Mutating a minibinder against Brevundimonas CheX

The target was the chemotaxis protein CheX from Brevundimonas.

Target sequence: MSVELRLGSVLDIHAAEPLRVQLLALRGQSVVVDGSGVERLGGLCLQVLMSAQKTWASDGHSLVIEGVSRDFADQWNAFGAAGLAHPQGEAA

Starting binder: SEDEPIGLEELAEEIKLAKKLEEKLKNLPPEEREKIRREKIKPFLEKGNHTKKDEKEFKKLIKEILKEQ

Structure prediction before any mutation:
Amino acid sequence: MSVELRLGSVLDIHAAEPLRVQLLALRGQSVVVDGSGVERLGGLCLQVLMSAQKTWASDGHSLVIEGVSRDFADQWNAFGAAGLAHPQGEAA
Amino acid sequence: SEDEPIGLEELAEEIKLAKKLEEKLKNLPPEEREKIRREKIKPFLEKGNHTKKDEKEFKKLIKEILKEQ
């Protein structure tokens, strides 16, 4: 009962509400978020993902973000969120 | 409590307001836009994972900026 959500390449302020809606539509299921295509991550989309982790944890379901670059993971960890699973590493 | 991290449903209004703010900032001269972002917005966004208290304060800040513009 796990579904995948693939993130777009530009997660700016305009992507935040669509991303929030997509995640809410998957609520009640365990989710694997594929971050391998992300090239830009804005602070608002970062907050959406952190809030999703909070919501899924409260629901008792897992939300795991995978495939992120090292820069993405560093940004996430620096912003005080719970640590991400180790990313797949950056493409050279 | 207000120190609890904000959940996904609660984030809707903050996103809407932030988007309106960005649209307003795009209409300003670059120097003014950068000043508002640096002095008012960036410290809040760099705080990290927002609590309910943080969201309340951020929404209030955005509304004040929108009124002034």
């Amino acid at each position: 009962m796990s579904v995948e959500l693939r993130l777009g390449s530009v997660l700016d302020i305009h992507a935040a509400e669509p991303l929030r809606v997509q995640l809410l539509a998957l609520r009640g299921q365990s989710v694997v978020v594929d971050g391998s295509g992300v090239e830009r991550l804005g602070g608002l989309c970062l907050q959406v993902l952190m809030s999703a982790q909070k919501t899924w944890a409260s629901d008792g379901h897992s939300l795991v973000i995978e495939g992120v670059s090292r820069d993405f993971a560093d940004q996430w960890n620096a912003f005080g969120a719970a640590g991400l699973a180790h990313p797949q590493g950056e493409a050279a | 409590s207000e120190d609890e991290p904000i959940g996904l449903e609660e984030l809707a209004e903050e996103i809407k307001l932030a988007k309106k703010l960005e649209e307003k900032l795009k209409n300003l001269p670059p120097e003014e836009r950068e000043k508002i972002r640096r002095e008012k917005i960036k410290p809040f966004l760099e705080k990290g994972n927002h609590t309910k208290k943080d969201e309340k304060e951020f929404k209030k800040l955005i509304k004040e900026i929108l009124k002034e513009q």

Every structure and verdict on binding here came from prediction, not measurement.

1. The first design combined P5K/L11H/G48F. The binder's Leu11, on helix 1, had rested against target Gln47 and Val48, while loop residue Pro5 grazed target Lys54 and Gly48 skimmed Gln47 and Phe79. It ranked far lower than the starting binder, which remained the incumbent. No reliable bound arrangement emerged, so contacts could not single out a cause.

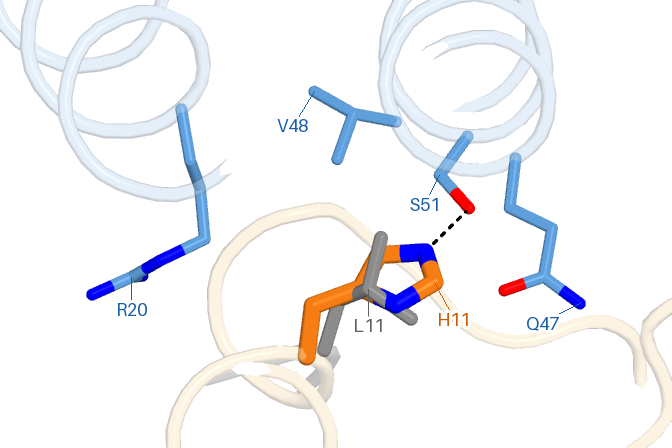
L11H, with the old side chain gray, the new one orange, and target Arg20, Gln47, Val48 and Ser51 blue. Only one of the repeated predictions is pictured each time, with dashes for its possible hydrogen bonds; the text follows the consensus of the predictions, so the two can differ.

2. L8F/I15S/K19E altered helix 1. Leu8 had nestled among target Arg20, Leu23, Leu24, Val48, Ser51 and Ala52; Ile15 lay against target Ala16, Glu17, Arg20 and Leu44; and Lys19 brushed target Ile13 and His14. The design underperformed badly in silico and could not be placed with confidence. Crowding at position 8 and lost nonpolar surface at 15 were both plausible causes.

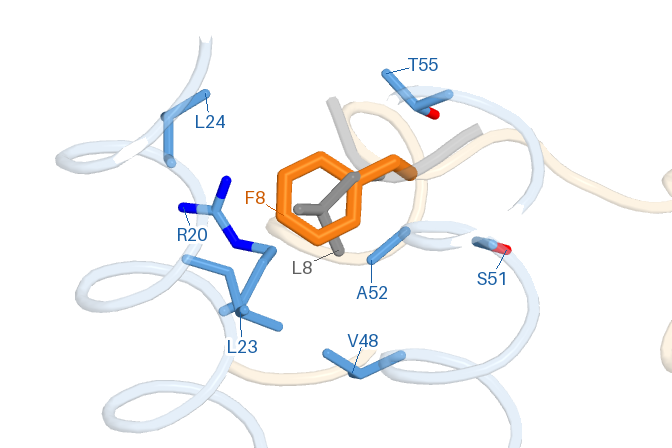
L8F among target Arg20, Leu23, Leu24 and Ala52.

3. G7V/L11Q/H50N replaced a glycine near target Ser51, Lys54 and Thr55, the leucine against Gln47 and Val48, and a histidine that touched Gln47 and hydrogen-bonded to it through its backbone. The combination was computed to be very unfavorable. Gln11 and Asn50 both bonded to target Ser51, but binder Asn49 lost its hold on target Met50 and Phe79. The new bonds apparently could not make up for a disturbed loop.

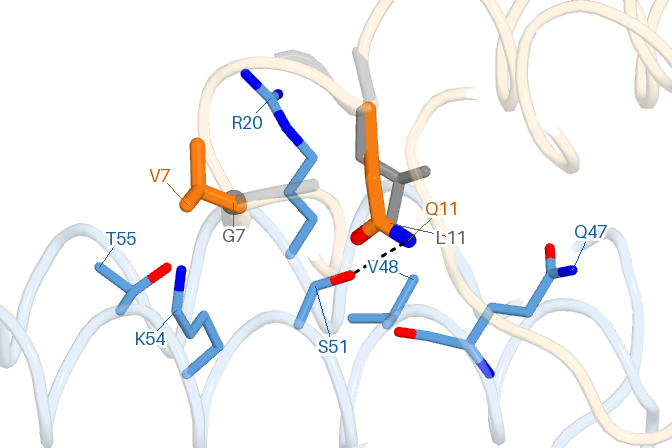
L11Q and G7V near target Gln47, Val48, Ser51 and Thr55.

4. L11R alone put a charge where leucine had met target Gln47 and Val48. The ranking hardly moved, and the incumbent stayed. Arg11 hydrogen-bonded to target Gln47 and Ser51, and binder helix 2 gained contacts, though Asn49 lost its backbone bond with target Phe79. Arginine's long hydrocarbon stem may have partly stood in for leucine.

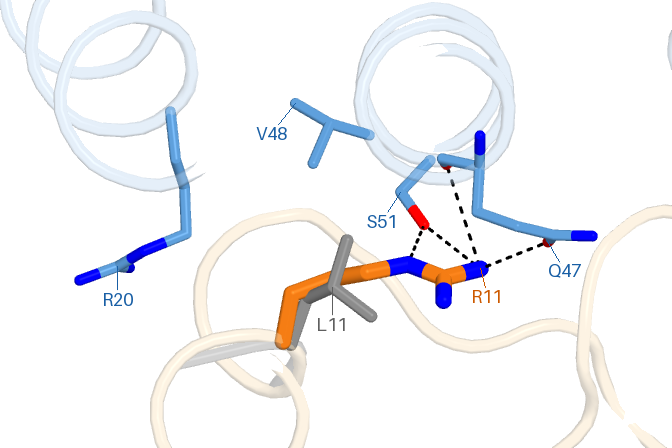
L11R beside target Gln47, Val48 and Ser51.

5. I15Y introduced an aromatic ring where isoleucine had sat against target Ala16, Glu17, Arg20 and Leu44. It was predicted to diminish binding sharply. No trustworthy complex was available to inspect, but tyrosine was probably too bulky for this space.

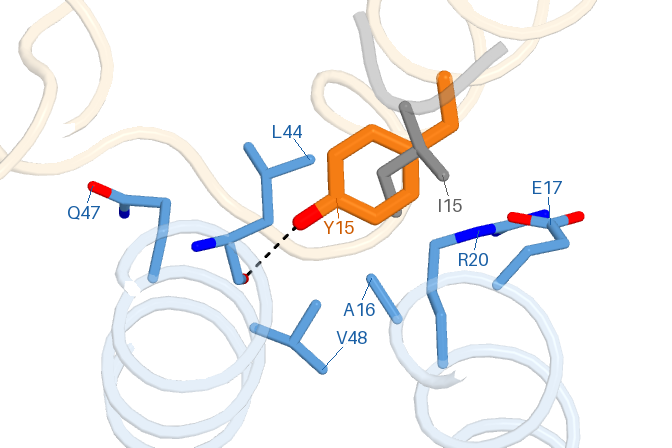
I15Y facing target Ala16, Glu17, Arg20 and Leu44.

6. Next came E4I/A12W/N49L. Glu4 had no stable partner and Ala12 grazed target Arg20, whereas Asn49 touched target Met50 and hydrogen-bonded to Gln47 and the Phe79 backbone. This design ranked lower. Leu49 merely leaned on Gln47, Trp12 made little contact, and binder His50 let go of the target. A loosened loop was a likely contributor, though no mutation was tested separately.

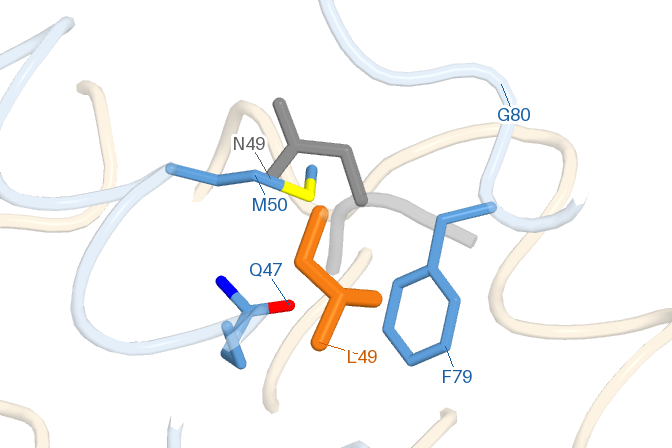
N49L with target Gln47, Met50 and Phe79.

7. I15S, now on its own, shortened the side chain lying against target Ala16, Glu17, Arg20 and Leu44. The result was expected to be a much weaker binder and had no dependable placement. Serine presumably covered too little of this patch, and it could by itself have accounted for the second design's fall.

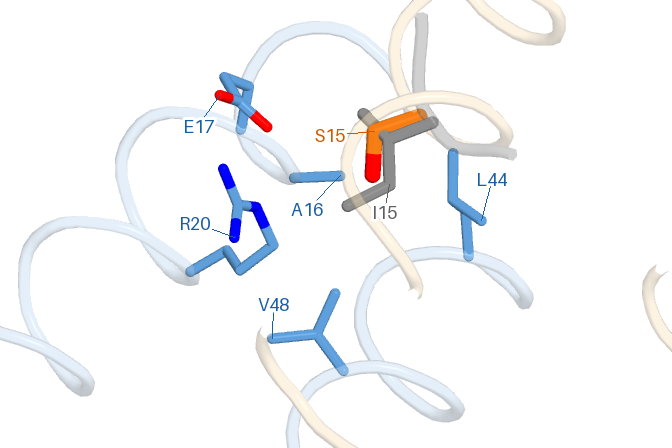
I15S opposite target Ala16, Glu17, Arg20 and Leu44.

8. L11M swapped the branched leucine on target Gln47 and Val48 for a longer, flexible, still nonpolar chain. It outperformed the starting binder in silico and became the incumbent. Met11 kept both partners and reached target Ser51. Binder Ala18, Leu45 and Glu46 gained contacts with target Leu44, Gln47 and Phe79, respectively, although Leu8 left Ser51 and Asn49 lost its bond with Phe79. Methionine's flexibility may have let both helices settle more snugly.

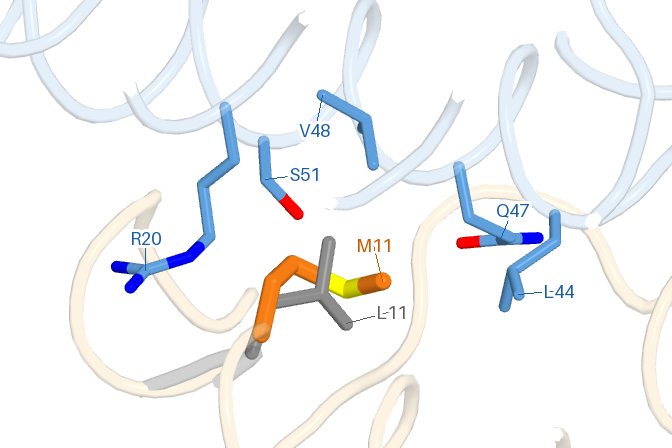
L11M alongside target Gln47, Val48 and Ser51.

9. With Met11 carried forward, L45Y/E46R/N49M changed helix 2 and the following loop. Leu45's backbone had bonded to target Gln47, Glu46 touched target Phe79, and Asn49 touched target Met50. The set was computed to be roughly neutral. Tyr45 lay across target Gly43, Leu44 and Gln47, while Arg46 and Met49 kept their predecessors' partners, suggesting that this region accepted varied chemistry.

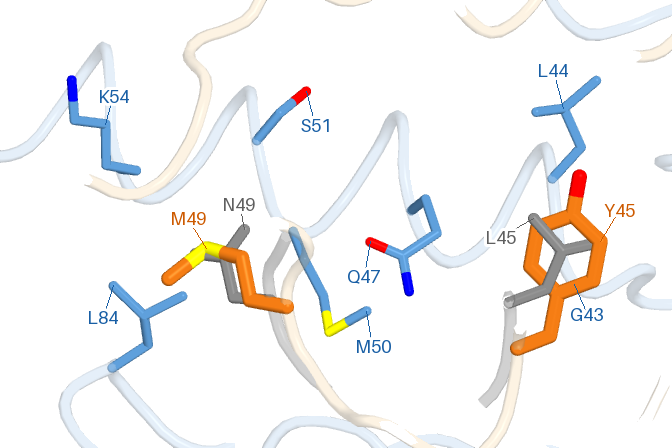
L45Y and N49M near target Gly43, Leu44, Gln47 and Met50.

10. H50A removed the ring from the binder histidine that rested on target Gln47 and bonded to it through the backbone. The design ranked far below the incumbent. The binder shifted, bringing Ala50 against target Leu84. The backbone bonds from binder Leu45 and Gly48 to Gln47 disappeared, as did Glu46's contact with target Phe79. Histidine seemed to brace this whole stretch.

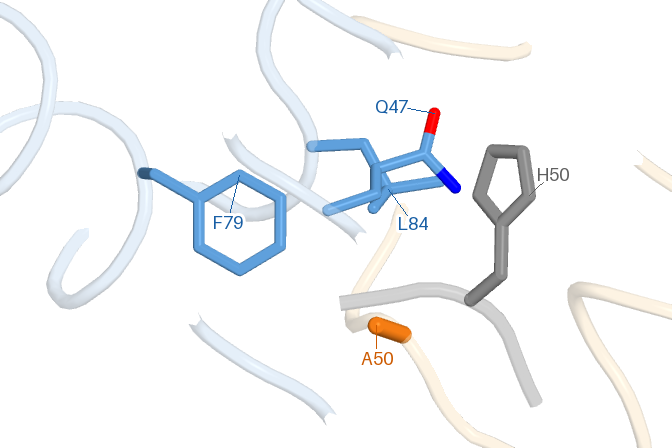
H50A with target Gln47, Phe79 and Leu84.

11. L8F/A12P/K59Y changed the leucine seated among target Arg20, Leu23, Leu24 and Ala52, an alanine against Arg20, and a helix 3 lysine with no lasting target contact. Predicted binding diminished steeply, and no credible complex was found. Phenylalanine may have overfilled its site, but proline, which lacks the backbone NH that a helix relies on, was an equally good suspect.

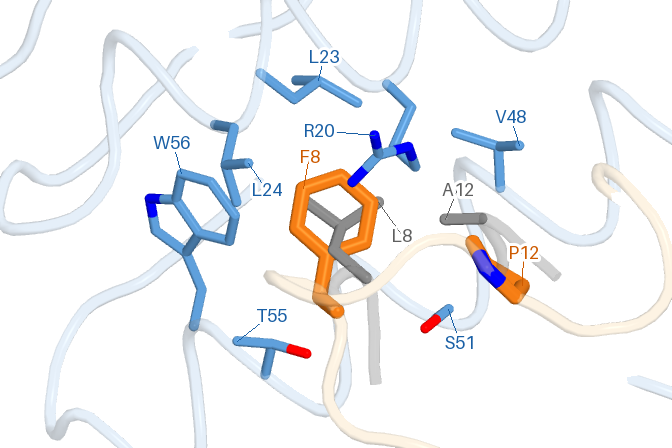
L8F and A12P beside target Arg20, Leu23 and Leu24.

12. In E4D/P5I/E46A, the outgoing Glu4 had no regular partner, Pro5 skimmed target Lys54, and Glu46 lay on target Phe79. The design underperformed in silico. Ile5 made fuller contact with Lys54, but Ala46 no longer reached Phe79, and binder Leu45 and Gly48 lost their backbone bonds to target Gln47. Shortening residue 46 may have removed a support for its neighbors.

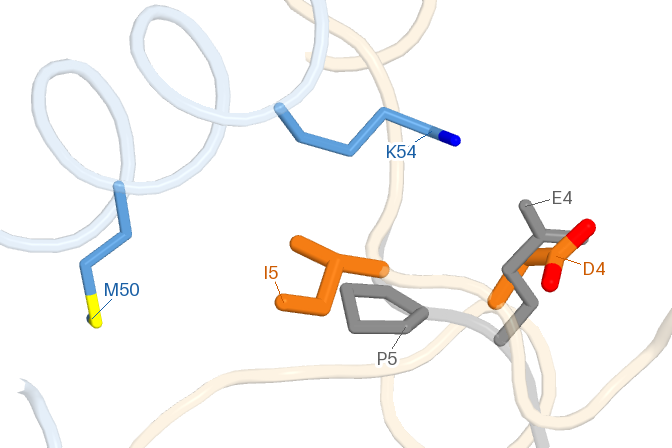
P5I and E4D near target Met50 and Lys54.

13. I6L/N49E/E55V followed. Ile6 had hydrogen-bonded through its backbone to target Ser51, Asn49 touched target Met50, and Glu55, on helix 3, had no consistent target contact. This design ranked far higher and took over as the incumbent. Leu6 only brushed target Ser51 and Lys54, Glu49 stayed on Met50, and Val55 found no partner. These contacts did not explain the gain, which could be credited only to the trio.

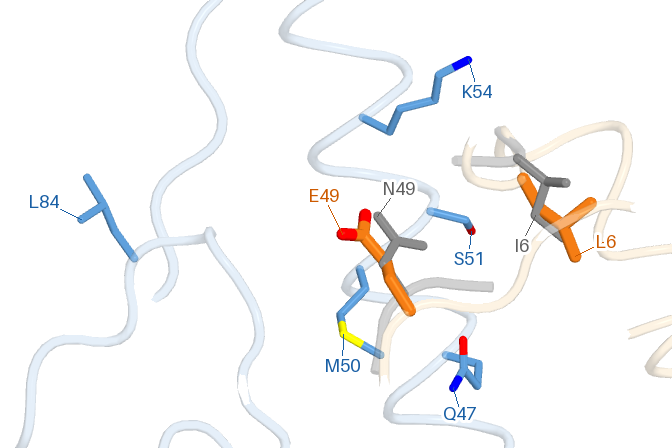
N49E and I6L with target Met50, Ser51 and Lys54.

14. P5D/L6I/E49R was built on that new incumbent, where Pro5 touched target Lys54 and bonded to it through the backbone, Leu6 grazed target Ser51 and Lys54, and Glu49 met target Met50. The changes were computed to be unfavorable. Asp5 kept only the backbone bond, yet Ile6 regained its bond to Ser51, and Arg49 bonded to target Gln53 and the Met50 backbone. Lost packing, including binder Glu9 on target Leu24 and binder Ile15 on target Val48, perhaps outweighed these additions.

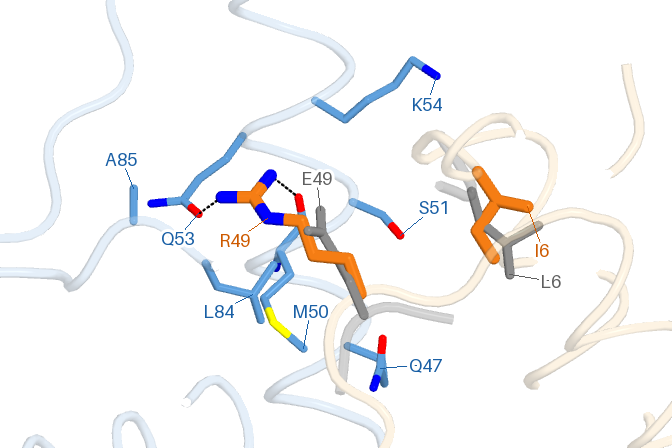
E49R and L6I near target Met50, Ser51, Gln53 and Leu84.

15. E46S/H50A/Q69H replaced the glutamate on target Phe79, the histidine on target Gln47, and a terminal glutamine without a stable partner. The design was expected to be a far weaker binder. Ser46 and Ala50 still touched the same target residues, but the backbone bonds from binder positions 45 and 50 to Gln47 were gone. Given its earlier effect alone, H50A was the likeliest cause.

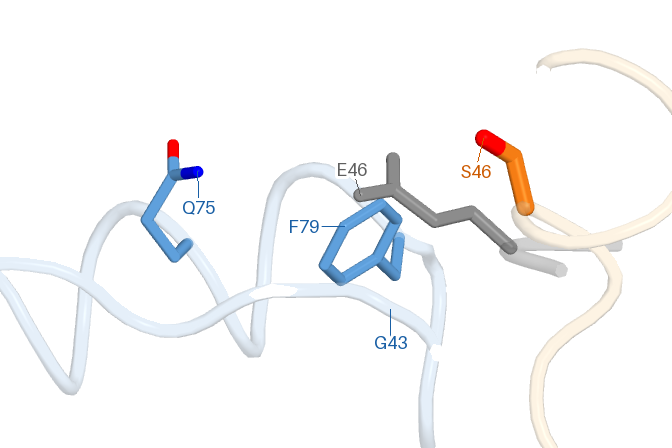
E46S beside target Gly43, Gln75 and Phe79.

16. A12R/I15N/K19R returned to helix 1. Ala12 had skimmed target Arg20, Ile15 covered target Ala16, Glu17, Arg20, Leu44 and Val48, and Lys19 leaned on target Ile13. The design ranked about level with the incumbent, which was kept. Asn15 hydrogen-bonded to Glu17 and the Ala16 backbone, Arg12 pressed against the like-charged Arg20, and Arg19 made only light contact. Asparagine's bonds may have offset the lost packing in a way serine could not, though the arginines might also have contributed.

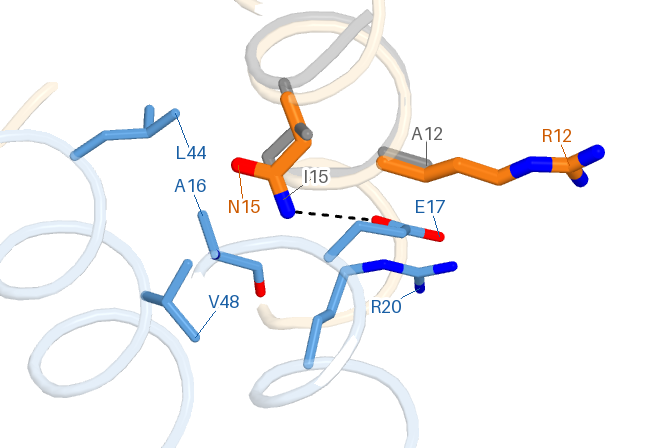
I15N and A12R facing target Ala16, Glu17 and Arg20.

The best design overall was the thirteenth, which carried I6L/L11M/N49E/E55V and ranked far higher than the starting binder.

Final sequence: SEDEPLGLEEMAEEIKLAKKLEEKLKNLPPEEREKIRREKIKPFLEKGEHTKKDVKEFKKLIKEILKEQ

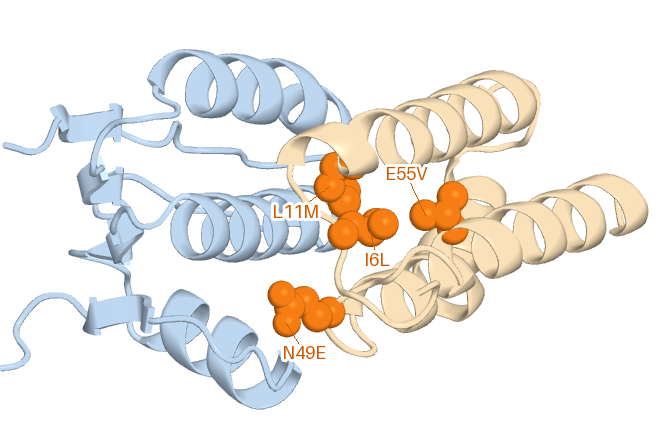
The final complex, with the target pale blue, the binder pale orange, and the side chains changed by I6L/L11M/N49E/E55V as orange spheres.

The predictions favored a binder whose first helix laid medium-sized nonpolar side chains along CheX. Leu8 sat by target Leu23, Leu24 and Ala52, Met11 spanned target Gln47, Val48 and Ser51, and Ile15 covered the patch around target Ala16 and Leu44. Methionine at 11 was the only mutation predicted to boost binding on its own, while arginine there was neutral. At the edges, binder Glu9 formed a salt bridge with target Arg27, and Lys19 and Glu22 met target Ile13.

The models also favored backbone hydrogen bonds from binder positions 45, 48 and 50 to target Gln47, with histidine at 50 and a long side chain at 46 reaching target Phe79. Glutamate at 49, against target Met50, was favored as a set with Leu6 and Val55.

The clearest things to avoid were tyrosine or serine at 15 and alanine at 50, although asparagine at 15 was tolerated alongside other mutations. Phenylalanine at 8, histidine or glutamine at 11, proline at 12 and short residues at 46 appeared only in unfavorable combinations, so the case against each was less certain. Extra hydrogen bonds did not by themselves ensure a higher rank.